The target was a cyclophilin-like domain-containing protein from Flavobacteriales.

Target sequence: MKKILYTLLIFASATVFGQKSNTVKFAVANNAIGTVNMFEANKQFIQSMHVYKSAATLPQDLKKFSDISDRGLAEIKFKKDFGTLDFLSAGSLNEQYKLPKDQPVMVEGYEIPSDTNIFAEMIKTAEVKDVNGKKMLFISAK

Starting nanobody, numbered sequentially along the chain: DVQLVESGGGLVQPGGSLRLSCAASESGRRLSGMAWYRQGPGEQRELVAVIIGQGVINYADSVKGRFTISRDNAKNMVYLLMSNLRPEDTAVYYCNRYLRTPWGQGTQVTVSS

Here is the predicted structure of the unmutated complex.
Amino acid sequence: MKKILYTLLIFASATVFGQKSNTVKFAVANNAIGTVNMFEANKQFIQSMHVYKSAATLPQDLKKFSDISDRGLAEIKFKKDFGTLDFLSAGSLNEQYKLPKDQPVMVEGYEIPSDTNIFAEMIKTAEVKDVNGKKMLFISAK
Amino acid sequence: DVQLVESGGGLVQPGGSLRLSCAASESGRRLSGMAWYRQGPGEQRELVAVIIGQGVINYADSVKGRFTISRDNAKNMVYLLMSNLRPEDTAVYYCNRYLRTPWGQGTQVTVSS
Repeated sequence: MKKILYTLLIFASATVFGQKSNTVKFAVANNAIGTVNMFEANKQFIQSMHVYKSAATLPQDLKKFSDISDRGLAEIKFKKDFGTLDFLSAGSLNEQYKLPKDQPVMVEGYEIPSDTNIFAEMIKTAEVKDVNGKKMLFISAK
Repeated sequence: DVQLVESGGGLVQPGGSLRLSCAASESGRRLSGMAWYRQGPGEQRELVAVIIGQGVINYADSVKGRFTISRDNAKNMVYLLMSNLRPEDTAVYYCNRYLRTPWGQGTQVTVSS
């Protein structure tokens, strides 16, 4: 009985992960954001994943991520022995590009507040662009 | 926790080159942001070069075009290749995870004729 239940939970988790990777873009672990693809590349360090299908279904402690949750949001827990991946604030990235620390950063087409922590490993490119006369940082995970 | 040890410093003439090494005790995959800093005599510590994520690299303006940061994940090493060295590059050089503490002992670079 218990072995069958564990097997079904493991299979269901894997199935849900695959489906959610096709639609959900962002995930949160330890109050920092990354892409679902970044976490897939690190799946050996993940204890669990729970997907919220919309911003409206987010629990209270995740409501601060509502603005990036239009396609849903995955909540990730790392394995206890692993700890965490490295992250930095969006404001720290602005400073690296000589931009005002307190302005938002564009991440995968989403506007991210400066105090939001971003997993460094999701960052593949970074570029300063002019948007209506304002220089802004654009981060891509692709 | 991750231990980082700097090496490769020394005395070099102006216009010379050095390669600094930073050995990490754990995999570079967990070390997504790595940086070199330096502190000259009577100066505050400053960022010299950073490699973030999947290869996003930035340099301080004072070293751009002369210094190159690189990473060898197979050896768990981060390097700083310093070329066309100037007396004002004289400093203790530190590697660390980007924006992290504490600091190691560093490696002294002295540029003098």

Every structure and binding outcome described here came from computation, not measurement.

Round 1 changed L to S at position 31 in the binder's CDR1, where the leucine only grazed target D86. Against the target, this made for an essentially unchanged binder in the prediction, so the starting design remained the incumbent. The serine grazed target A120 instead, suggesting that neither side chain contributed much.

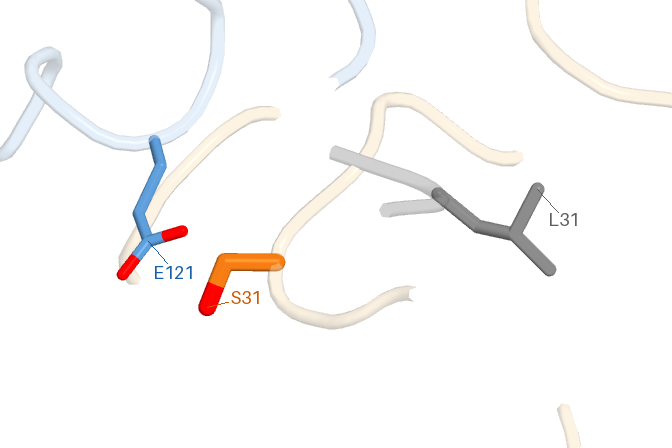
L to S at position 31 near target E121, with the old binder laid onto the new pose, the old side chain gray, the new one orange and target residues blue. The close-ups each come from a single predicted structure, whose polar contacts are dashed; the text counts only contacts that most of the models share.

Round 2 combined R to Y at position 30, L to R at position 31 and G to K at position 53 in CDR2. R30 and L31 had brushed target D86, R30 also T84, and G53 had lightly touched target A120, E121 and I123. With these mutations, the binder was predicted to grip far worse, and they were dropped. No reliable pose emerged. Lysine may have been too large for the glycine's place, but no single mutation could be blamed.

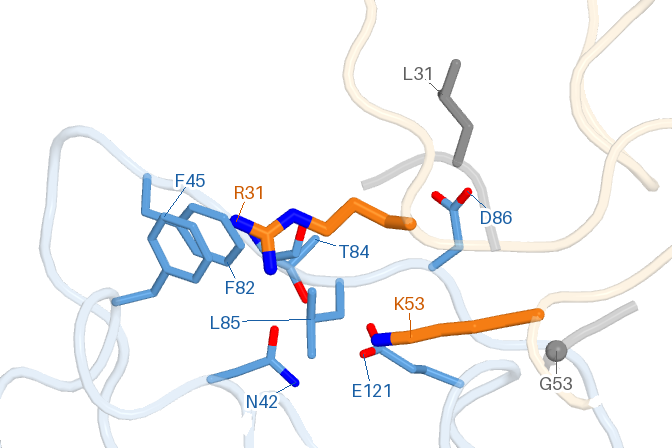
L to R at position 31 and G to K at position 53, laid onto the earlier pose near target F45, D86 and E121.

Round 3 made L to F at position 31, V to D at position 56 and R to Y at position 97. Besides L31's marginal contact, V56 in CDR2 had rested on target T125 and A126, and R97 in CDR3 had formed a salt bridge with target D86. Predicted affinity fell steeply, and the incumbent stayed. The variant had no convincing pose. Giving up a charge pair and a nonpolar contact together was a plausible cause.

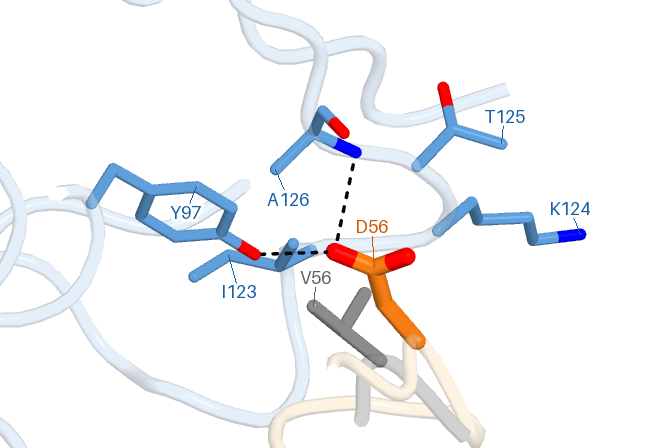
V to D at position 56, with target Y97, T125 and A126.

Round 4 tried S to K at position 32, where the CDR1 serine sat against target A120 and E121. This made for a worse predicted binder and was discarded. The lysine formed a salt bridge with E121 but left A120, and binder Y98 lost its packing and hydrogen bond with target Q96. The charge pair, even with new packing from binder R30 and I52, apparently did not cover those losses.

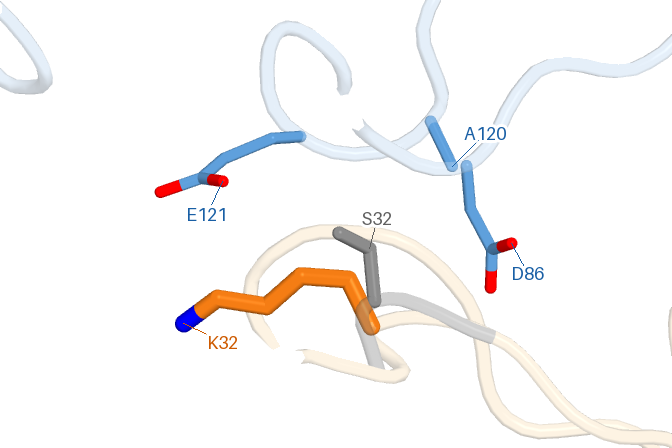
S to K at position 32, with target D86, A120 and E121.

Round 5 changed Q to W at position 54. This CDR2 glutamine hydrogen-bonded to the backbone of target E121, paired backbone to backbone with I123 and lay against K124. With tryptophan, the modelled grip was far worse, and the mutation was rejected. No dependable pose was found. The rigid ring probably could not fit where a slim, polar side chain had reached the target's backbone.

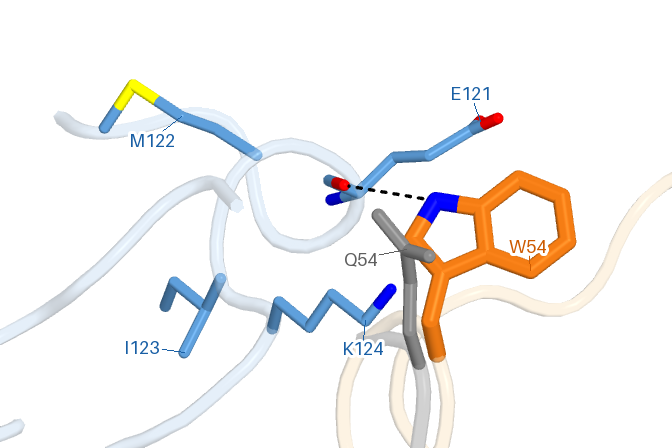
Q to W at position 54, with target E121 through K124.

Round 6 tried S to D at position 32, again replacing the serine against target A120 and E121. Computed affinity dropped sharply, so the serine stayed. There was no trustworthy pose to inspect, but a negative charge near target E121 and D86 would likely be repelled.

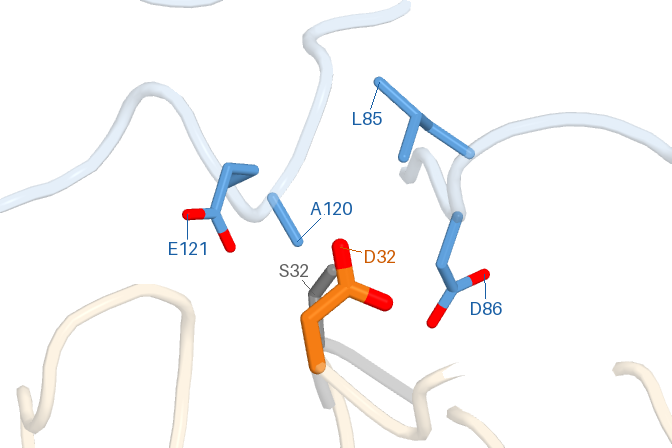
S to D at position 32, with target D86, A120 and E121.

Round 7 changed L to N at position 99 in CDR3, where the leucine just reached target S92. This made for a better predicted binder, which became the incumbent. The asparagine had no lasting target contact. Elsewhere, binder R29 gained a salt bridge with target D86, and binder V50 and I52 settled on target Q96 and L88, respectively. Binder D61 lost its salt bridge to target K98, and binder Y98 its hydrogen bond to Q96. The benefit seemed indirect, and the contacts did not clearly explain it.

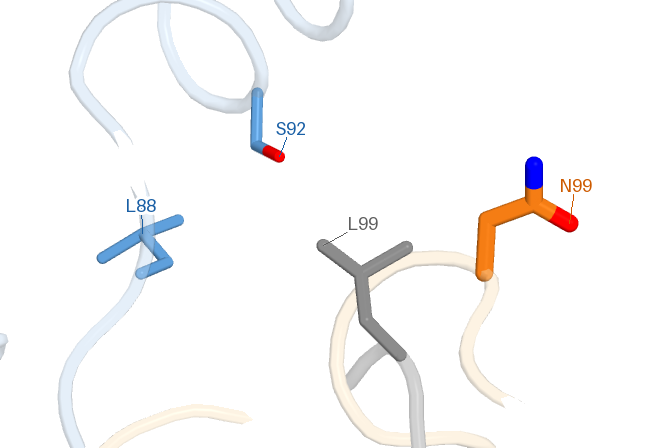
L to N at position 99, with target L88 and S92.

Round 8 made S to Y at position 32, where the serine now touched target A120 and hydrogen-bonded to E121. With tyrosine, the binder was predicted to grip better, and it took over as incumbent. Y32 kept the hydrogen bond, packed against both residues and bonded to target D86 through its backbone. Binder R29 traded its salt bridge for a hydrogen bond to the backbone of target T84. An uncharged ring with a polar tip probably suited this acidic patch, covering more than serine without lysine's or aspartate's charge.

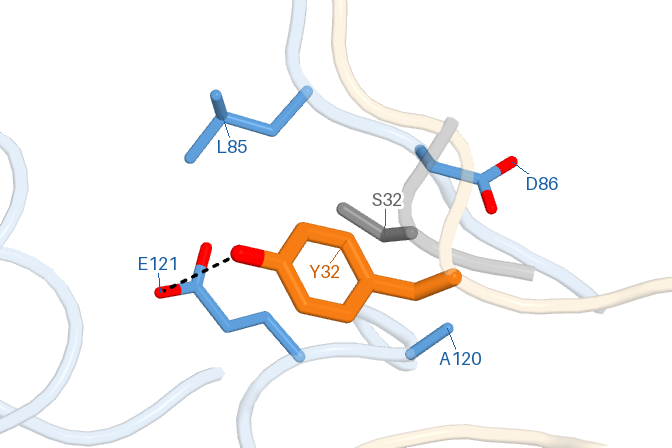
S to Y at position 32, with target D86, A120 and E121.

Round 9 combined three CDR1 mutations: G to I at position 28, G to L at position 33 and M to L at position 34. Of the old residues, only G33 had a steady contact, a backbone hydrogen bond to target D86. Predicted affinity climbed, and all three were carried forward. L33 kept that bond and nestled against target D86, F87, L88 and A120, while I28 and L34 made no stable contact. Binder R30 gained packing on target F45, binder N58 hydrogen-bonded to target Y97, and the D61 salt bridge returned, though Y32 lost its bond to target E121. Filling a largely nonpolar space with leucine was the likeliest explanation, but that mutation was not tested alone.

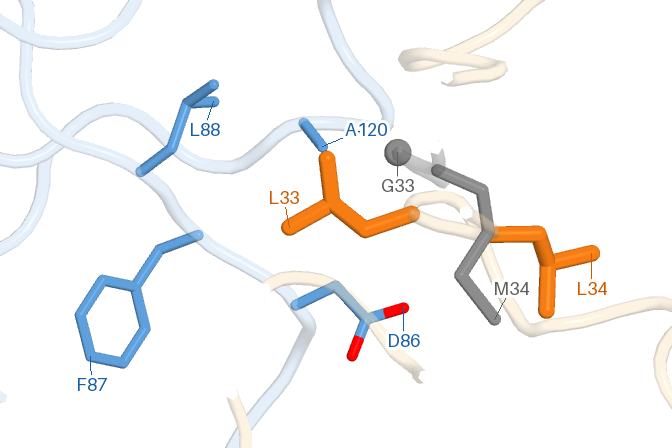
G to L at position 33 and M to L at position 34, with target D86, F87, L88 and A120.

Round 10 tried R to K at position 30, where the arginine leaned on target F45. The predicted binder was about as good as before, and the incumbent stood. Lysine hydrogen-bonded to target N42 and the backbone of A41 and formed a salt bridge with E121. The F45 contact disappeared, as did binder N58's bond to target Y97, so gains and losses may have cancelled.

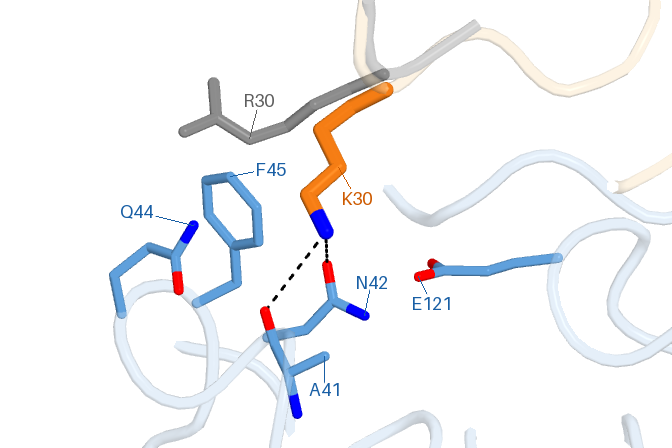
R to K at position 30, with target A41, N42, F45 and E121.

Round 11 made V to D at position 56 on its own, replacing the valine on target T125 and A126. The modelled grip was worse, and valine was retained. Aspartate hydrogen-bonded to target Y97 and the backbone of A126, but the packing was gone and binder N58 shifted its hydrogen bond from target Y97 to Q96. The new bonds probably did not repay the cost of stripping water from a carboxylate.

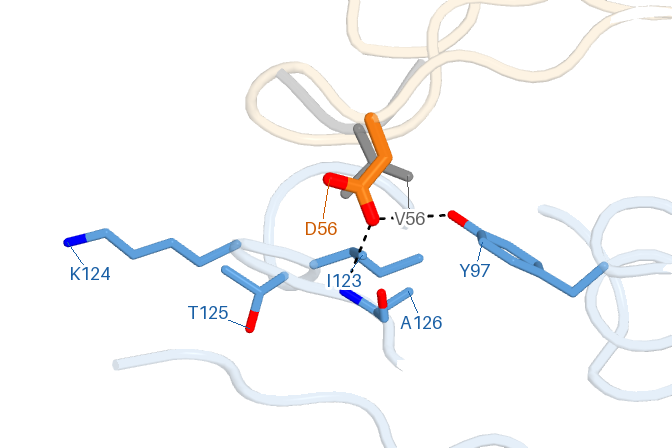
V to D at position 56, with target Y97, T125 and A126.

Round 12 changed L to P at position 33, the leucine that contacted target D86, F87, L88 and A120. Computed affinity slipped, and proline was not kept. It touched only A120, and the backbone hydrogen bonds from binder positions 32 and 33 to D86 both vanished. Proline has no backbone NH to donate and restricts the loop's shape, which could account for both losses.

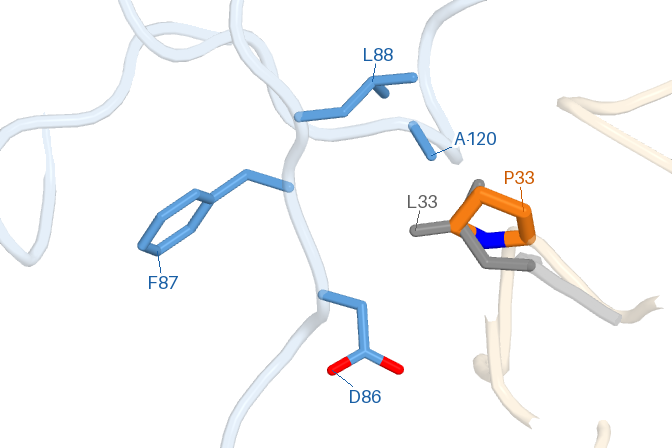
L to P at position 33, with target D86, F87, L88 and A120.

Round 13 combined R to Y at position 30, Y to N at position 32 and Y to L at position 98. R30 had touched target F45, and Y32 target D86, A120 and E121. Y98 in CDR3 had lain on target L88 and S92 and hydrogen-bonded to Q96. Together these made for a worse predicted binder and were set aside. Y30 still reached F45 and bonded to target Q44, and N32 kept the old contacts while adding a bond to E121, but L98 merely brushed L88. That made position 98 the leading suspect, without isolating it.

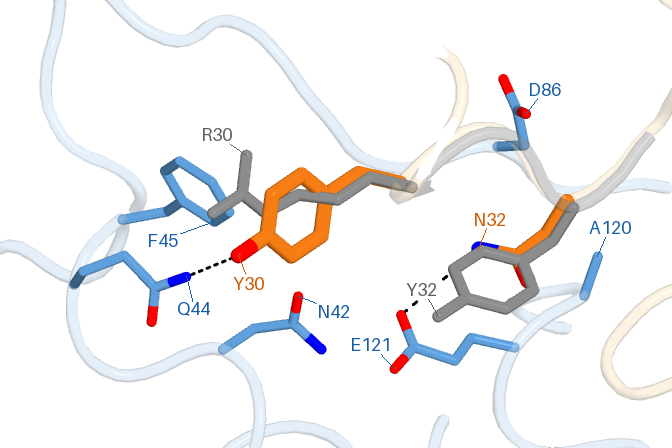
Y to N at position 32 and R to Y at position 30, with target Q44, F45, D86, A120 and E121.

Round 14 made R to D at position 30, G to V at position 53 and Y to F at position 98. R30 had rested on target F45, G53 had skimmed target A120 and I123, and Y98 had engaged target L88, S92 and Q96. The binder was predicted to grip far worse, and the incumbent held. No credible pose resulted. An acid near target E121, crowding at position 53 and the missing tyrosine hydroxyl could each have contributed.

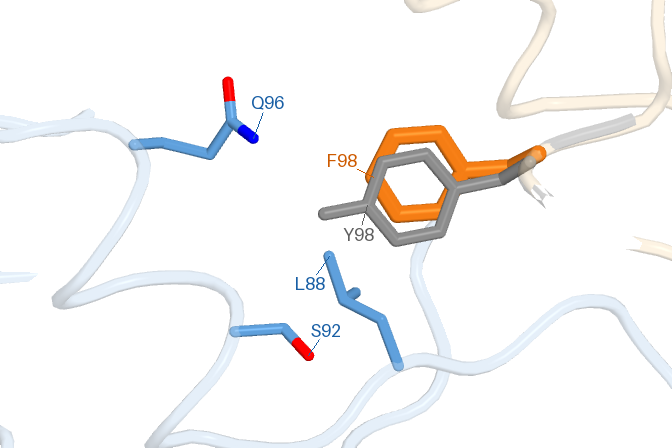
Y to F at position 98, laid onto the earlier pose with target L88, S92 and Q96.

Round 15 tried L to F at position 33, again replacing the leucine against target D86, F87, L88 and A120. Predicted affinity declined, so leucine stayed. Phenylalanine reached only L88 and lacked the backbone bond to D86, while binder Y98 moved its hydrogen bond from target Q96 to S92. The space apparently needed leucine's size and shape, and being hydrophobic was not enough.

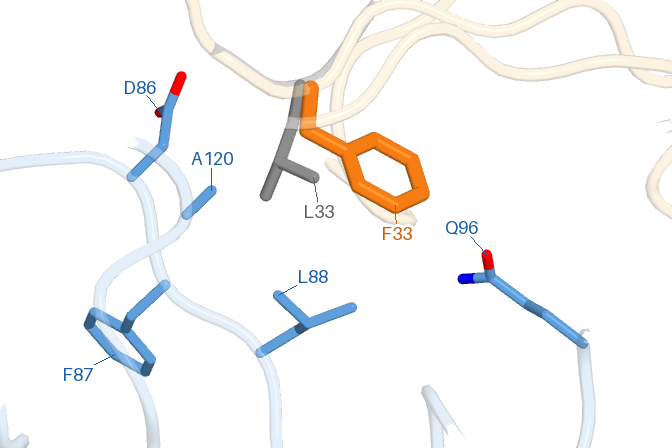
L to F at position 33, with target D86, F87, L88, Q96 and A120.

Round 16 changed G to A at position 53, where glycine barely met target A120 and I123. This made for a far worse predicted binder and was rejected. Alanine touched the same residues just as lightly, but neighboring binder Q54 lost its hydrogen bonds to target E121 and I123, along with its packing on I123. The loop probably needed glycine's small size or backbone freedom to position Q54, which would also fit the earlier variants carrying lysine or valine here.

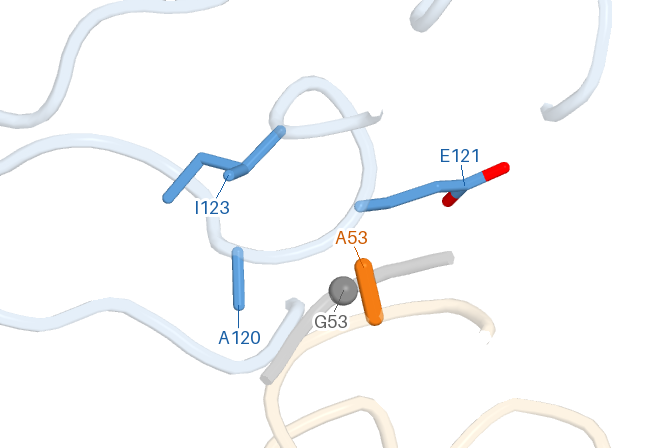
G to A at position 53, with target A120, E121 and I123.

Round 17 made L to F at position 31 alone, replacing the leucine that grazed target D86. The modelled grip was about the same, and the incumbent remained. Phenylalanine also only grazed D86, and binder I52 lost contact with target I123. As with serine, this peripheral position seemed tolerant, suggesting that the trouble in round 3 lay with the other mutations.

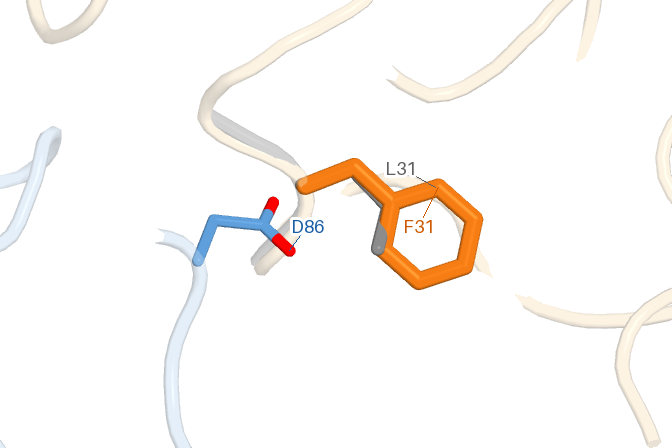
L to F at position 31, with target D86.

Round 18 combined L to W at position 33, V to G at position 50 and Q to S at position 54. L33 had filled the space by target D86, F87, L88 and A120, V50 in CDR2 had brushed target Q96, and Q54 had engaged target E121, I123 and K124. Predicted affinity plunged, and none was kept. No pose could be placed with confidence. Tryptophan may have overfilled the site while serine fell short of the target's backbone, but the effects could not be separated.

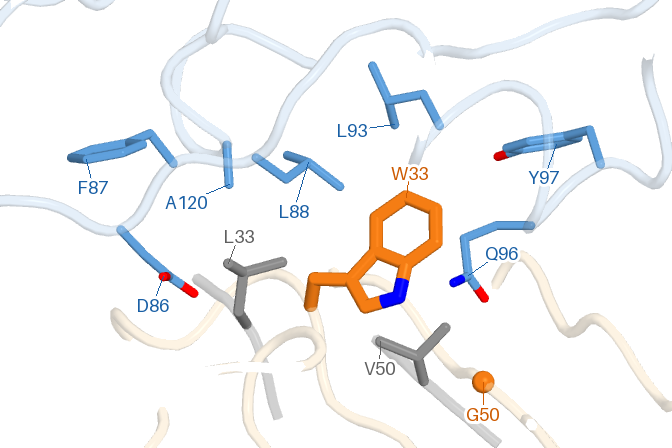
L to W at position 33 and V to G at position 50, with target D86, F87, L88, Q96 and A120.

The best design was the incumbent from round 9, predicted to bind far better than the start and with a confidently modelled interface. It carried G to I at position 28, S to Y at position 32, G to L at position 33, M to L at position 34 and L to N at position 99.

Final sequence: DVQLVESGGGLVQPGGSLRLSCAASESIRRLYLLAWYRQGPGEQRELVAVIIGQGVINYADSVKGRFTISRDNAKNMVYLLMSNLRPEDTAVYYCNRYNRTPWGQGTQVTVSS

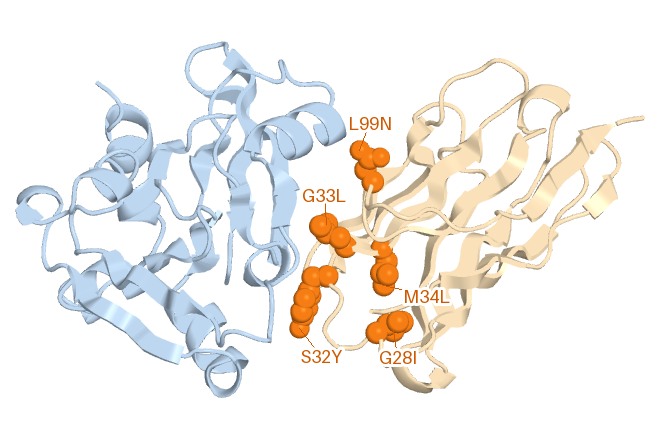
The final complex, with the target pale blue, the binder pale orange and side chains that differ from the start as orange spheres.

For this target, the predictions favored a binder that surrounded target D86 with backbone hydrogen bonds from positions 32 and 33 and salt bridges from R97 and R100. They favored tyrosine at position 32 over target A120 and E121, and leucine at position 33 against target F87 and L88. In CDR2, they favored glycine at position 53, glutamine at position 54 bonding to the target's backbone at E121 and I123, and a small nonpolar side chain at position 56 on target T125 and A126. Binder Y98 on target L88, S92 and Q96, N58 on target Y97 and D61 paired with target K98 held the other side. Asparagine was preferred to leucine at position 99, while position 31 tolerated serine or phenylalanine and position 30 either basic residue.

The changes to avoid, by the same predictions, were a charge at position 32, proline or an aromatic ring at position 33, anything larger than glycine at position 53, tryptophan at position 54 and aspartate at position 56. Extra hydrogen bonds or salt bridges did not improve predicted binding when they displaced existing packing.